# Mutating a nanobody against a PhnB-like protein

A phenylalanine stood on a loop of the target, a PhnB-like domain-containing protein, with a tryptophan beside it and short strands nearby. The starting binder, a nanobody, gathered several side chains around that ring.

Target sequence: MTSLGVYLNFPGTCEEALNFYKTAFAGADVTMQRFGETPVEVTDETRNLVMHAEFKAGDVHFMASDCPPGMEFKLGTNVTLSLQVGDADEQTRLFDTLSQAGNVGMPLQETFWGARFGMLTDRFGVNWMLNHELKK

Starting nanobody: QVQLVESGGGLVQAGGSLRLSCVVSGSLFSTADLGWYRQAPGKQRELVAAITSGGSTHYVDSVKGRFTISKDNAKKTVYLQMNSLKPEDTADYFCNLMVIGAGGYSVWGQGTQVTVSS

All structures and effects on binding described here were computed from models of the interface, not measured. Numbering runs sequentially along each chain rather than following an antibody scheme.

The ring belonged to target Phe112. Beside it, the nanobody's CDR3 loop lay across target Met106, Trp113, Phe117 and Met119, while its framework hydrogen-bonded to target Gln109 and Glu110. Each trial mutated the incumbent, the best design up to that point, and was compared with it.

## Trial 1: D33L, Y105F

Binder Asp33, in CDR1, packed against target Phe112; binder Tyr105, in CDR3, grazed target Gly105 and Met106. The pair was predicted to be strongly deleterious. Both replacements were more hydrophobic, yet the variant could not be placed confidently on the target, leaving no contacts to explain why.

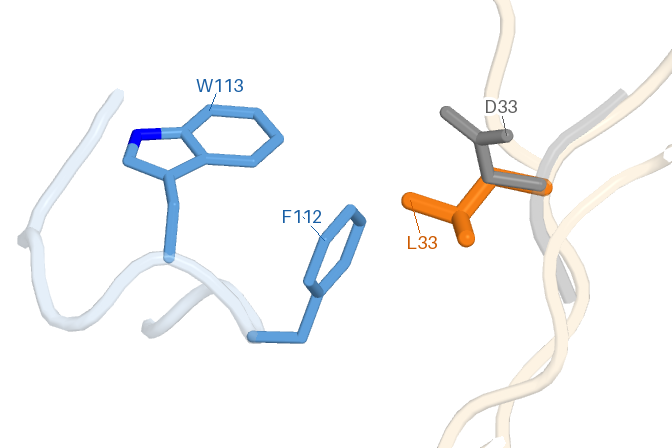
D33L near target Phe112 and Trp113, with the old side chain gray, the new one orange and target residues blue. Here and below, any dashes link polar atoms that lie close in one sampled model; only those that persist from model to model count as bonds in the text.

## Trial 2: I100F, G103P

Within CDR3, Ile100 rested on target Trp113, Phe117 and Met119, and Gly103 brushed target Gly105, Met119 and Leu120. Mutating both was predicted to be highly deleterious. No reliable complex emerged. Proline restricts the backbone and may have distorted the loop, though its effect was not isolated.

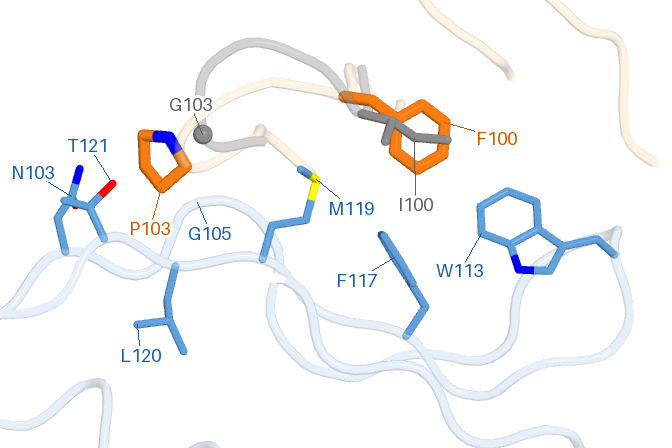
I100F and G103P with target Trp113, Phe117 and Met119.

## Trial 3: A50V, V99Y, Y105I, S106T

Ala50, in CDR2, contacted target Phe112, while Val99 and Tyr105 skimmed target Met106. Binder Ser106 packed on that methionine, hydrogen-bonded to target Gln109 and paired backbones with target Gly105. The set was predicted to be deleterious. With the binding mode uncertain, no single mutation could be blamed.

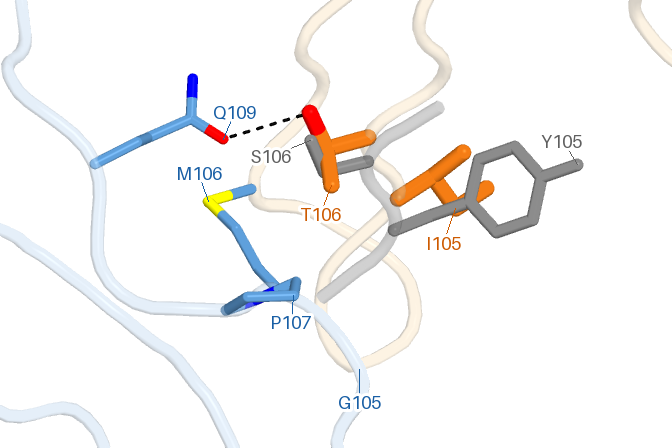
S106T and Y105I beside target Gly105, Met106 and Gln109.

## Trial 4: M98V, G104W

CDR3's Met98 reached target Met106, Thr111, Phe112 and Trp113; Gly104 lightly touched target Gly105, Met106 and Met119. A large deleterious effect was predicted, and the model found no convincing placement. Valine may have lacked methionine's reach, or tryptophan may have been too bulky.

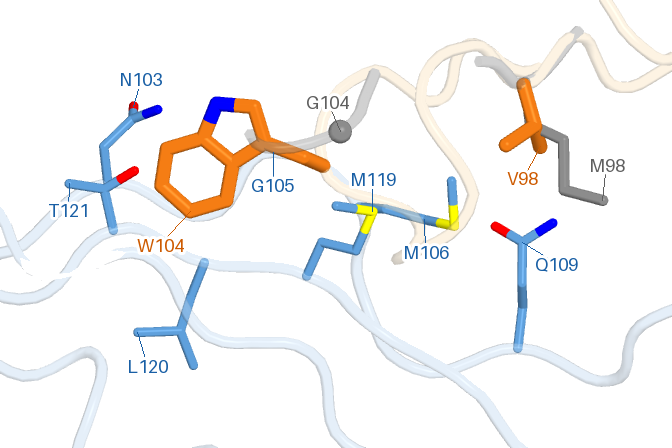
G104W and M98V overlaid on the incumbent's pose, near target Met106 and Met119.

## Trial 5: I100T, G104Y

These mutations replaced Ile100, on the hydrophobic patch around target Phe117, and Gly104, at its margin. They were predicted to be severely deleterious. No dependable pose remained, but threonine offers less nonpolar surface than isoleucine, and tyrosine needs far more room than glycine.

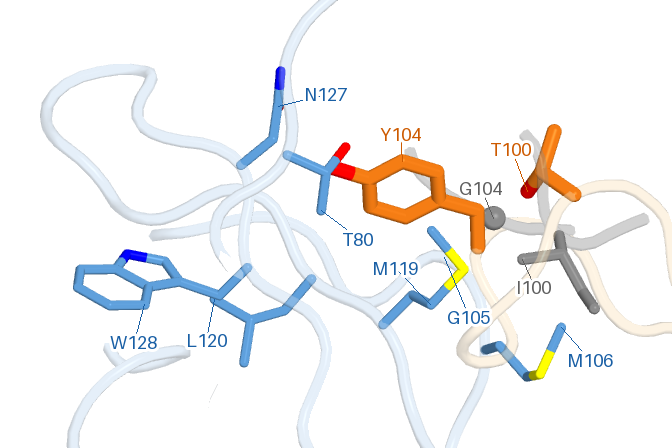
I100T and G104Y overlaid on the incumbent's pose, near target Met106 and Met119.

## Trial 6: T52V, G104D

Thr52, in CDR2, leaned on target Phe112, and Gly104 lay close to target Met119. The prediction was sharply deleterious, with the complex unresolved. Valine roughly preserves threonine's shape, so a charge beside nonpolar methionine seemed the likelier culprit.

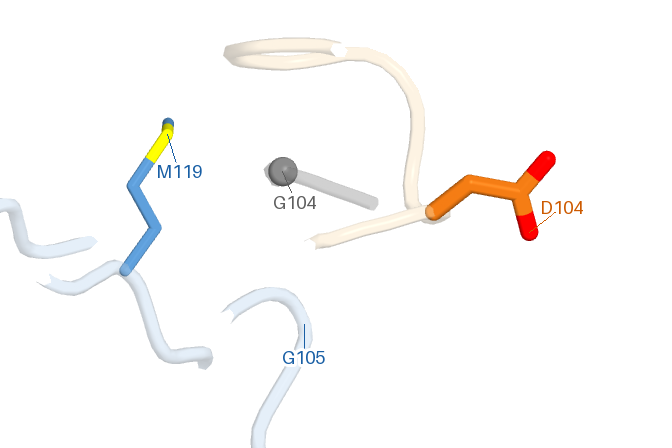
G104D overlaid on the incumbent's pose, with target Gly105 and Met119.

## Trial 7: G103S, G104S, Y105W

The binder's Gly103, Gly104 and Tyr105 made only glancing contact around target Gly105. Replacing all three was predicted to be very deleterious. The model could not settle on a binding mode. Even serine narrows the backbone angles open to glycine, which might matter here.

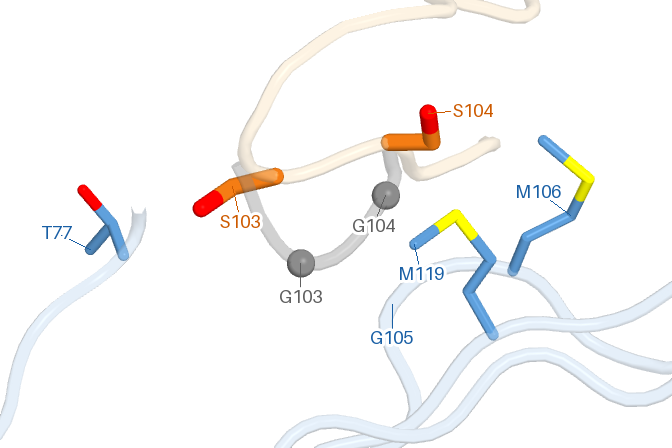
G104S and G103S near target Thr77, Gly105 and Met119.

## Trial 8: D33G, A50K, G103A

Asp33 and Ala50 both bordered target Phe112, while Gly103 skirted target Met119. The combination was predicted to be strongly deleterious and gave no trustworthy pose. Removing one side chain and adding a long, charged one plausibly disrupted the ring's seat.

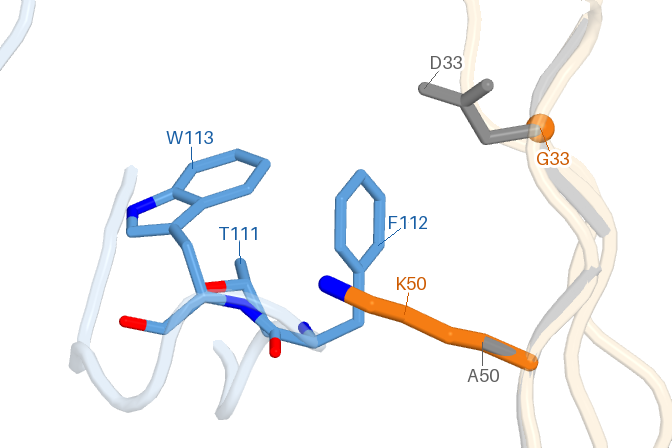
A50K and D33G overlaid on the incumbent's pose, around target Phe112 and Trp113.

## Trial 9: I100L, A102M, S106G

Ile100 covered the hydrophobic patch, Ala102 just reached target Thr77, and Ser106 bonded to target Gly105 and Gln109. A heavily deleterious result was predicted. The nanobody's position became uncertain; losing serine's hydroxyl and loosening a paired backbone was one possible cause.

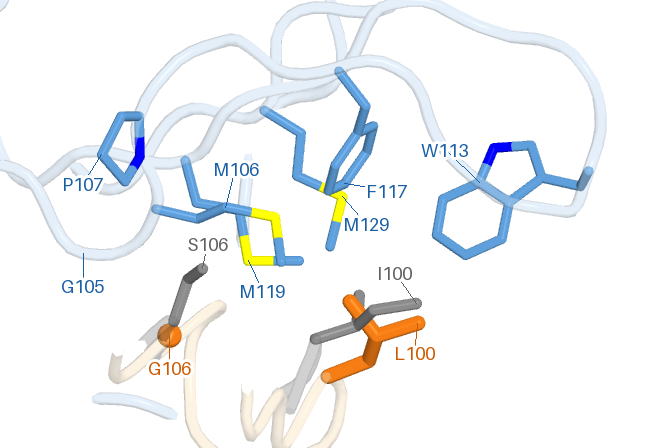
I100L and S106G with target Gly105, Met106, Trp113 and Phe117.

## Trial 10: H58N, N96Q

His58, in CDR2, packed on target Phe112, and Asn96, at the base of CDR3, hydrogen-bonded to target Gln109. These conservative-looking mutations were predicted to be highly deleterious. No credible complex formed. Glutamine's extra methylene could have misaligned the hydrogen bond, and asparagine lacks histidine's ring.

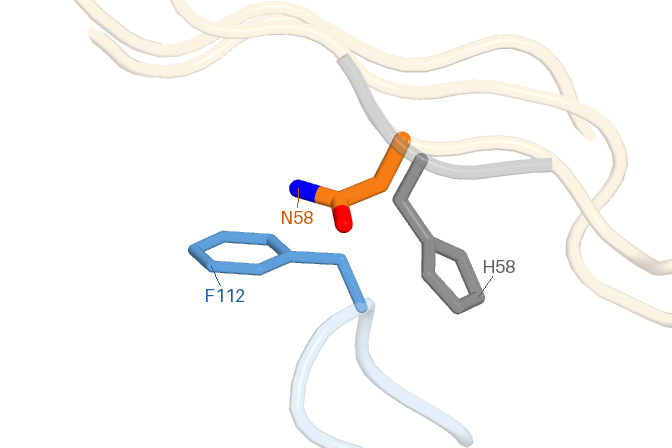
H58N next to target Phe112.

## Trial 11: S53P, A102G, G103R, Y105K

Ser53, in CDR2, had no persistent target contact. Ala102 grazed target Thr77, and Gly103 and Tyr105 brushed the strand around target Gly105. Together the mutations were predicted to be beneficial, and all entered the incumbent.

Arg103 hydrogen-bonded to target Asn127 and the backbone of target Gly76, and packed on target Thr77 and Thr121. Pro53 stayed off the interface, while Gly102 and Lys105 touched it only lightly. Arginine's long reach and hydrogen-bond donors suited this polar edge and offered the likeliest explanation, although it was not tested alone.

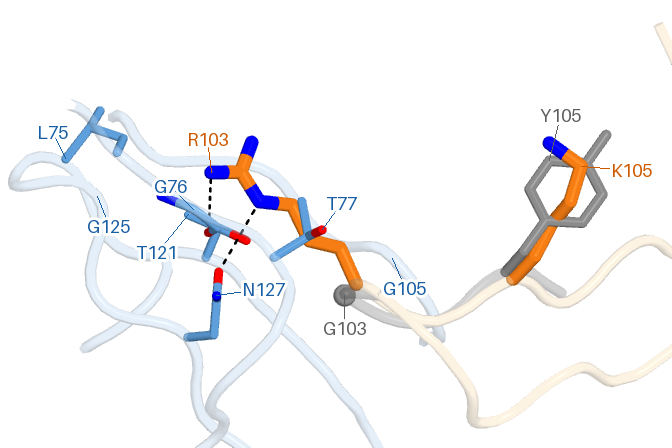
G103R and Y105K with target Gly76, Thr77, Thr121 and Asn127.

## Trial 12: V99I, I100F

Val99 skimmed target Met106, and Ile100 sat on target Trp113, Phe117 and Met119. Enlarging both was predicted to be deleterious. Ile99 remained peripheral. Phe100 kept Trp113 and Phe117 but missed Met119, while binder Met98 lost target Phe112 and Trp113. The ring seemed to displace its neighbor without adding contacts in this setting.

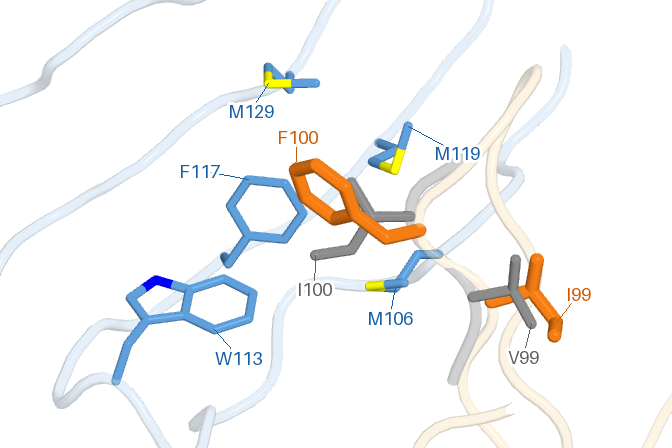
I100F and V99I near target Met106, Trp113, Phe117 and Met119.

## Trial 13: M98L, G102A, R103G, K105P

Met98 packed from target Met106 to Trp113, Arg103 bonded to target Gly76 and Asn127, and Gly102 and Lys105 made slight contact. The effect was predicted to be severely deleterious, with no reliable pose. Removing arginine's bonds may have contributed, as may proline in the loop.

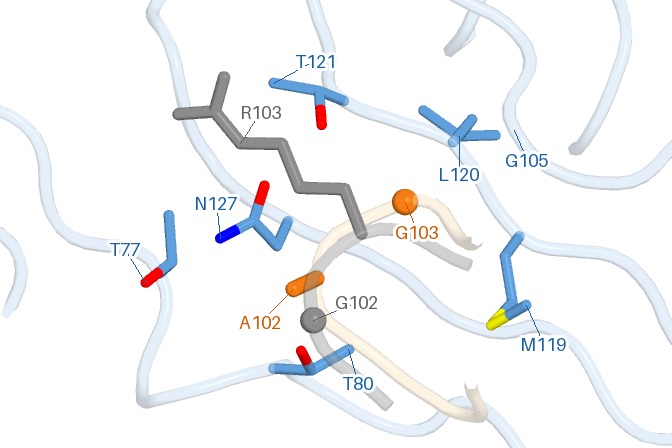
R103G and G102A near target Thr77, Thr121 and Asn127.

## Trial 14: L28E, G55D, G101S

Leu28 in CDR1, Gly55 in CDR2 and Gly101 in CDR3 all lacked lasting contact with the target. Mutating them was predicted to be beneficial, and this variant became the incumbent. None of the new residues engaged the target steadily either, so the contacts did not explain the gain.

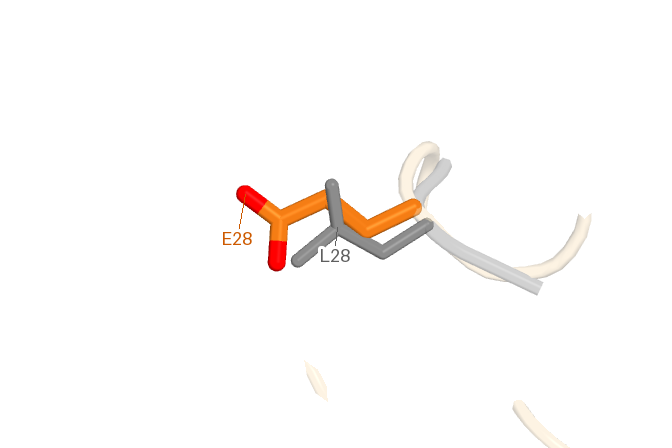
L28E, with no target residue close enough to draw.

## Trial 15: H58N, R103A, S106T

His58 contacted target Phe112, Arg103 now held target Gly76 and Thr77, and Ser106 bonded to target Gly105 and Gln109. The trio was predicted to be deleterious. Asn58 still met Phe112, and Thr106 kept serine's bonds while adding target Pro107. Ala103, however, made only faint contacts, and binder Trp108 left target Gln109. Losing arginine's grip was a plausible cause.

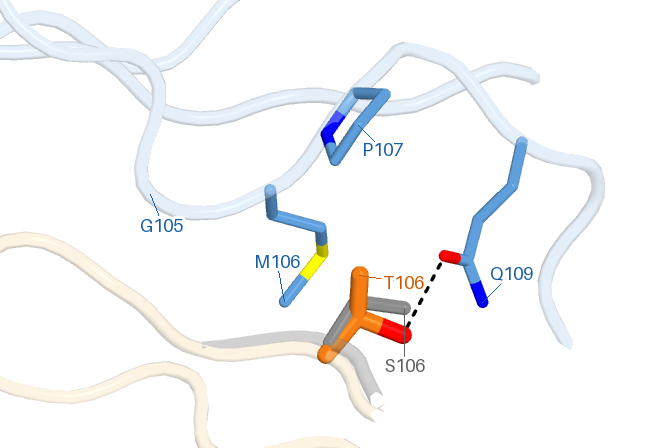
S106T with target Gly105, Met106, Pro107 and Gln109.

## Trial 16: D33T, I100F

Asp33 lay against target Phe112, and Ile100 against target Trp113, Phe117 and Met119. This pairing was predicted to be beneficial, and both mutations were carried forward.

Thr33 kept the Phe112 contact. Phe100 gave up Met119 but spanned target Met106, Phe112, Trp113 and Phe117. Binder Met98 retreated to target Met106, and binder Leu47 gained target Thr111. Unlike in trial 12, the new ring reached Phe112, perhaps helped by an uncharged neighbor at position 33. Since I100F had also appeared in two deleterious variants, its value seemed to depend on context.

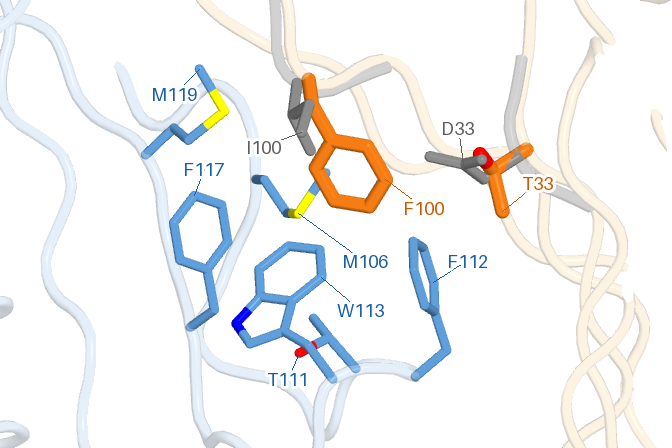
I100F and D33T among target Met106, Phe112, Trp113 and Phe117.

## Trial 17: M98I, F100Y, G102F, R103N

Met98 rested on target Met106, Phe100 on the aromatic cluster, Gly102 near target Thr77, and Arg103 against target Gly76. The prediction was strongly deleterious, and no firm placement survived. A hydroxyl in the hydrophobic patch or a shorter reach at position 103 could each have hurt.

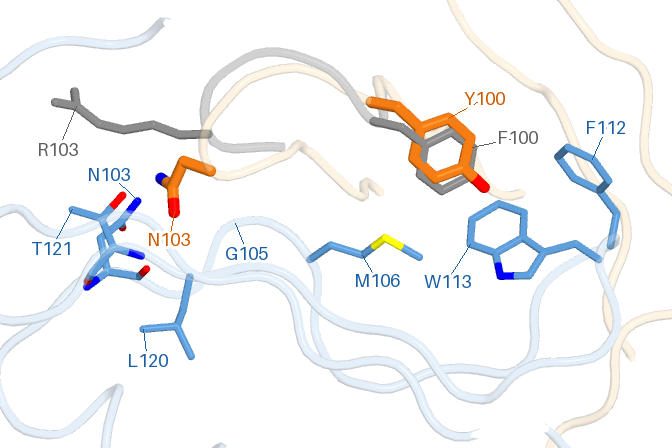
F100Y and R103N with target Met106, Phe112, Trp113 and Thr121.

## Trial 18: V99Y, G104S

Val99 lightly touched target Met106 and Met119, and Gly104 brushed target Gly105 and Met119. The pair was predicted to be very deleterious, leaving the pose undetermined. Every variant replacing Gly104 had fared similarly, suggesting a need for its small size or flexibility, though other mutations always accompanied it.

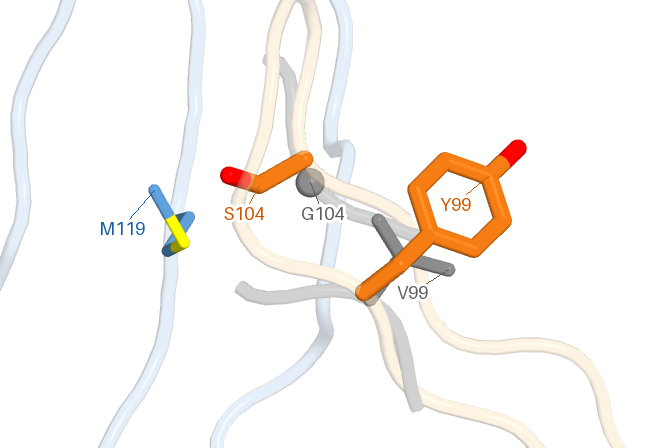
G104S and V99Y beside target Met119.

## The resulting design

The best design came from trial 16 and carried L28E, D33T, S53P, G55D, I100F, G101S, A102G, G103R and Y105K. It was predicted to be far better than the start, with a confidently modelled interface.

Final nanobody: QVQLVESGGGLVQAGGSLRLSCVVSGSEFSTATLGWYRQAPGKQRELVAAITPGDSTHYVDSVKGRFTISKDNAKKTVYLQMNSLKPEDTADYFCNLMVFSGRGKSVWGQGTQVTVSS

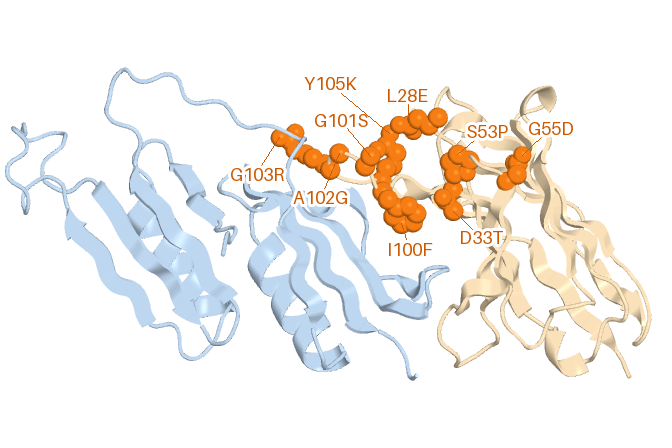
The whole final complex, with the target pale blue, the binder pale orange and mutated side chains as orange spheres.

## What this target wants from a binder

The predictions favored enclosing target Phe112 with binder Thr33, Leu47, Ala50, Thr52 and His58. The adjacent patch of target Met106, Trp113 and Phe117 suited nonpolar side chains: methionine at binder position 98 and, alongside Thr33, phenylalanine at 100.

Polar contacts completed the favored interface. Binder Tyr37, Asn96 and Ser106 hydrogen-bonded to target Gln109, Tyr37 and Leu47 to target Glu110, and Ser106 paired backbones with target Gly105. Position 103 favored a long hydrogen-bond donor, arginine, reaching target Gly76.

The predictions argued against replacing binder Gly104 or Met98, shortening Arg103, adding a hydroxyl at 100, or putting tyrosine at 99 or lysine at 50. Because mutations always came in groups, these preferences remained inferences.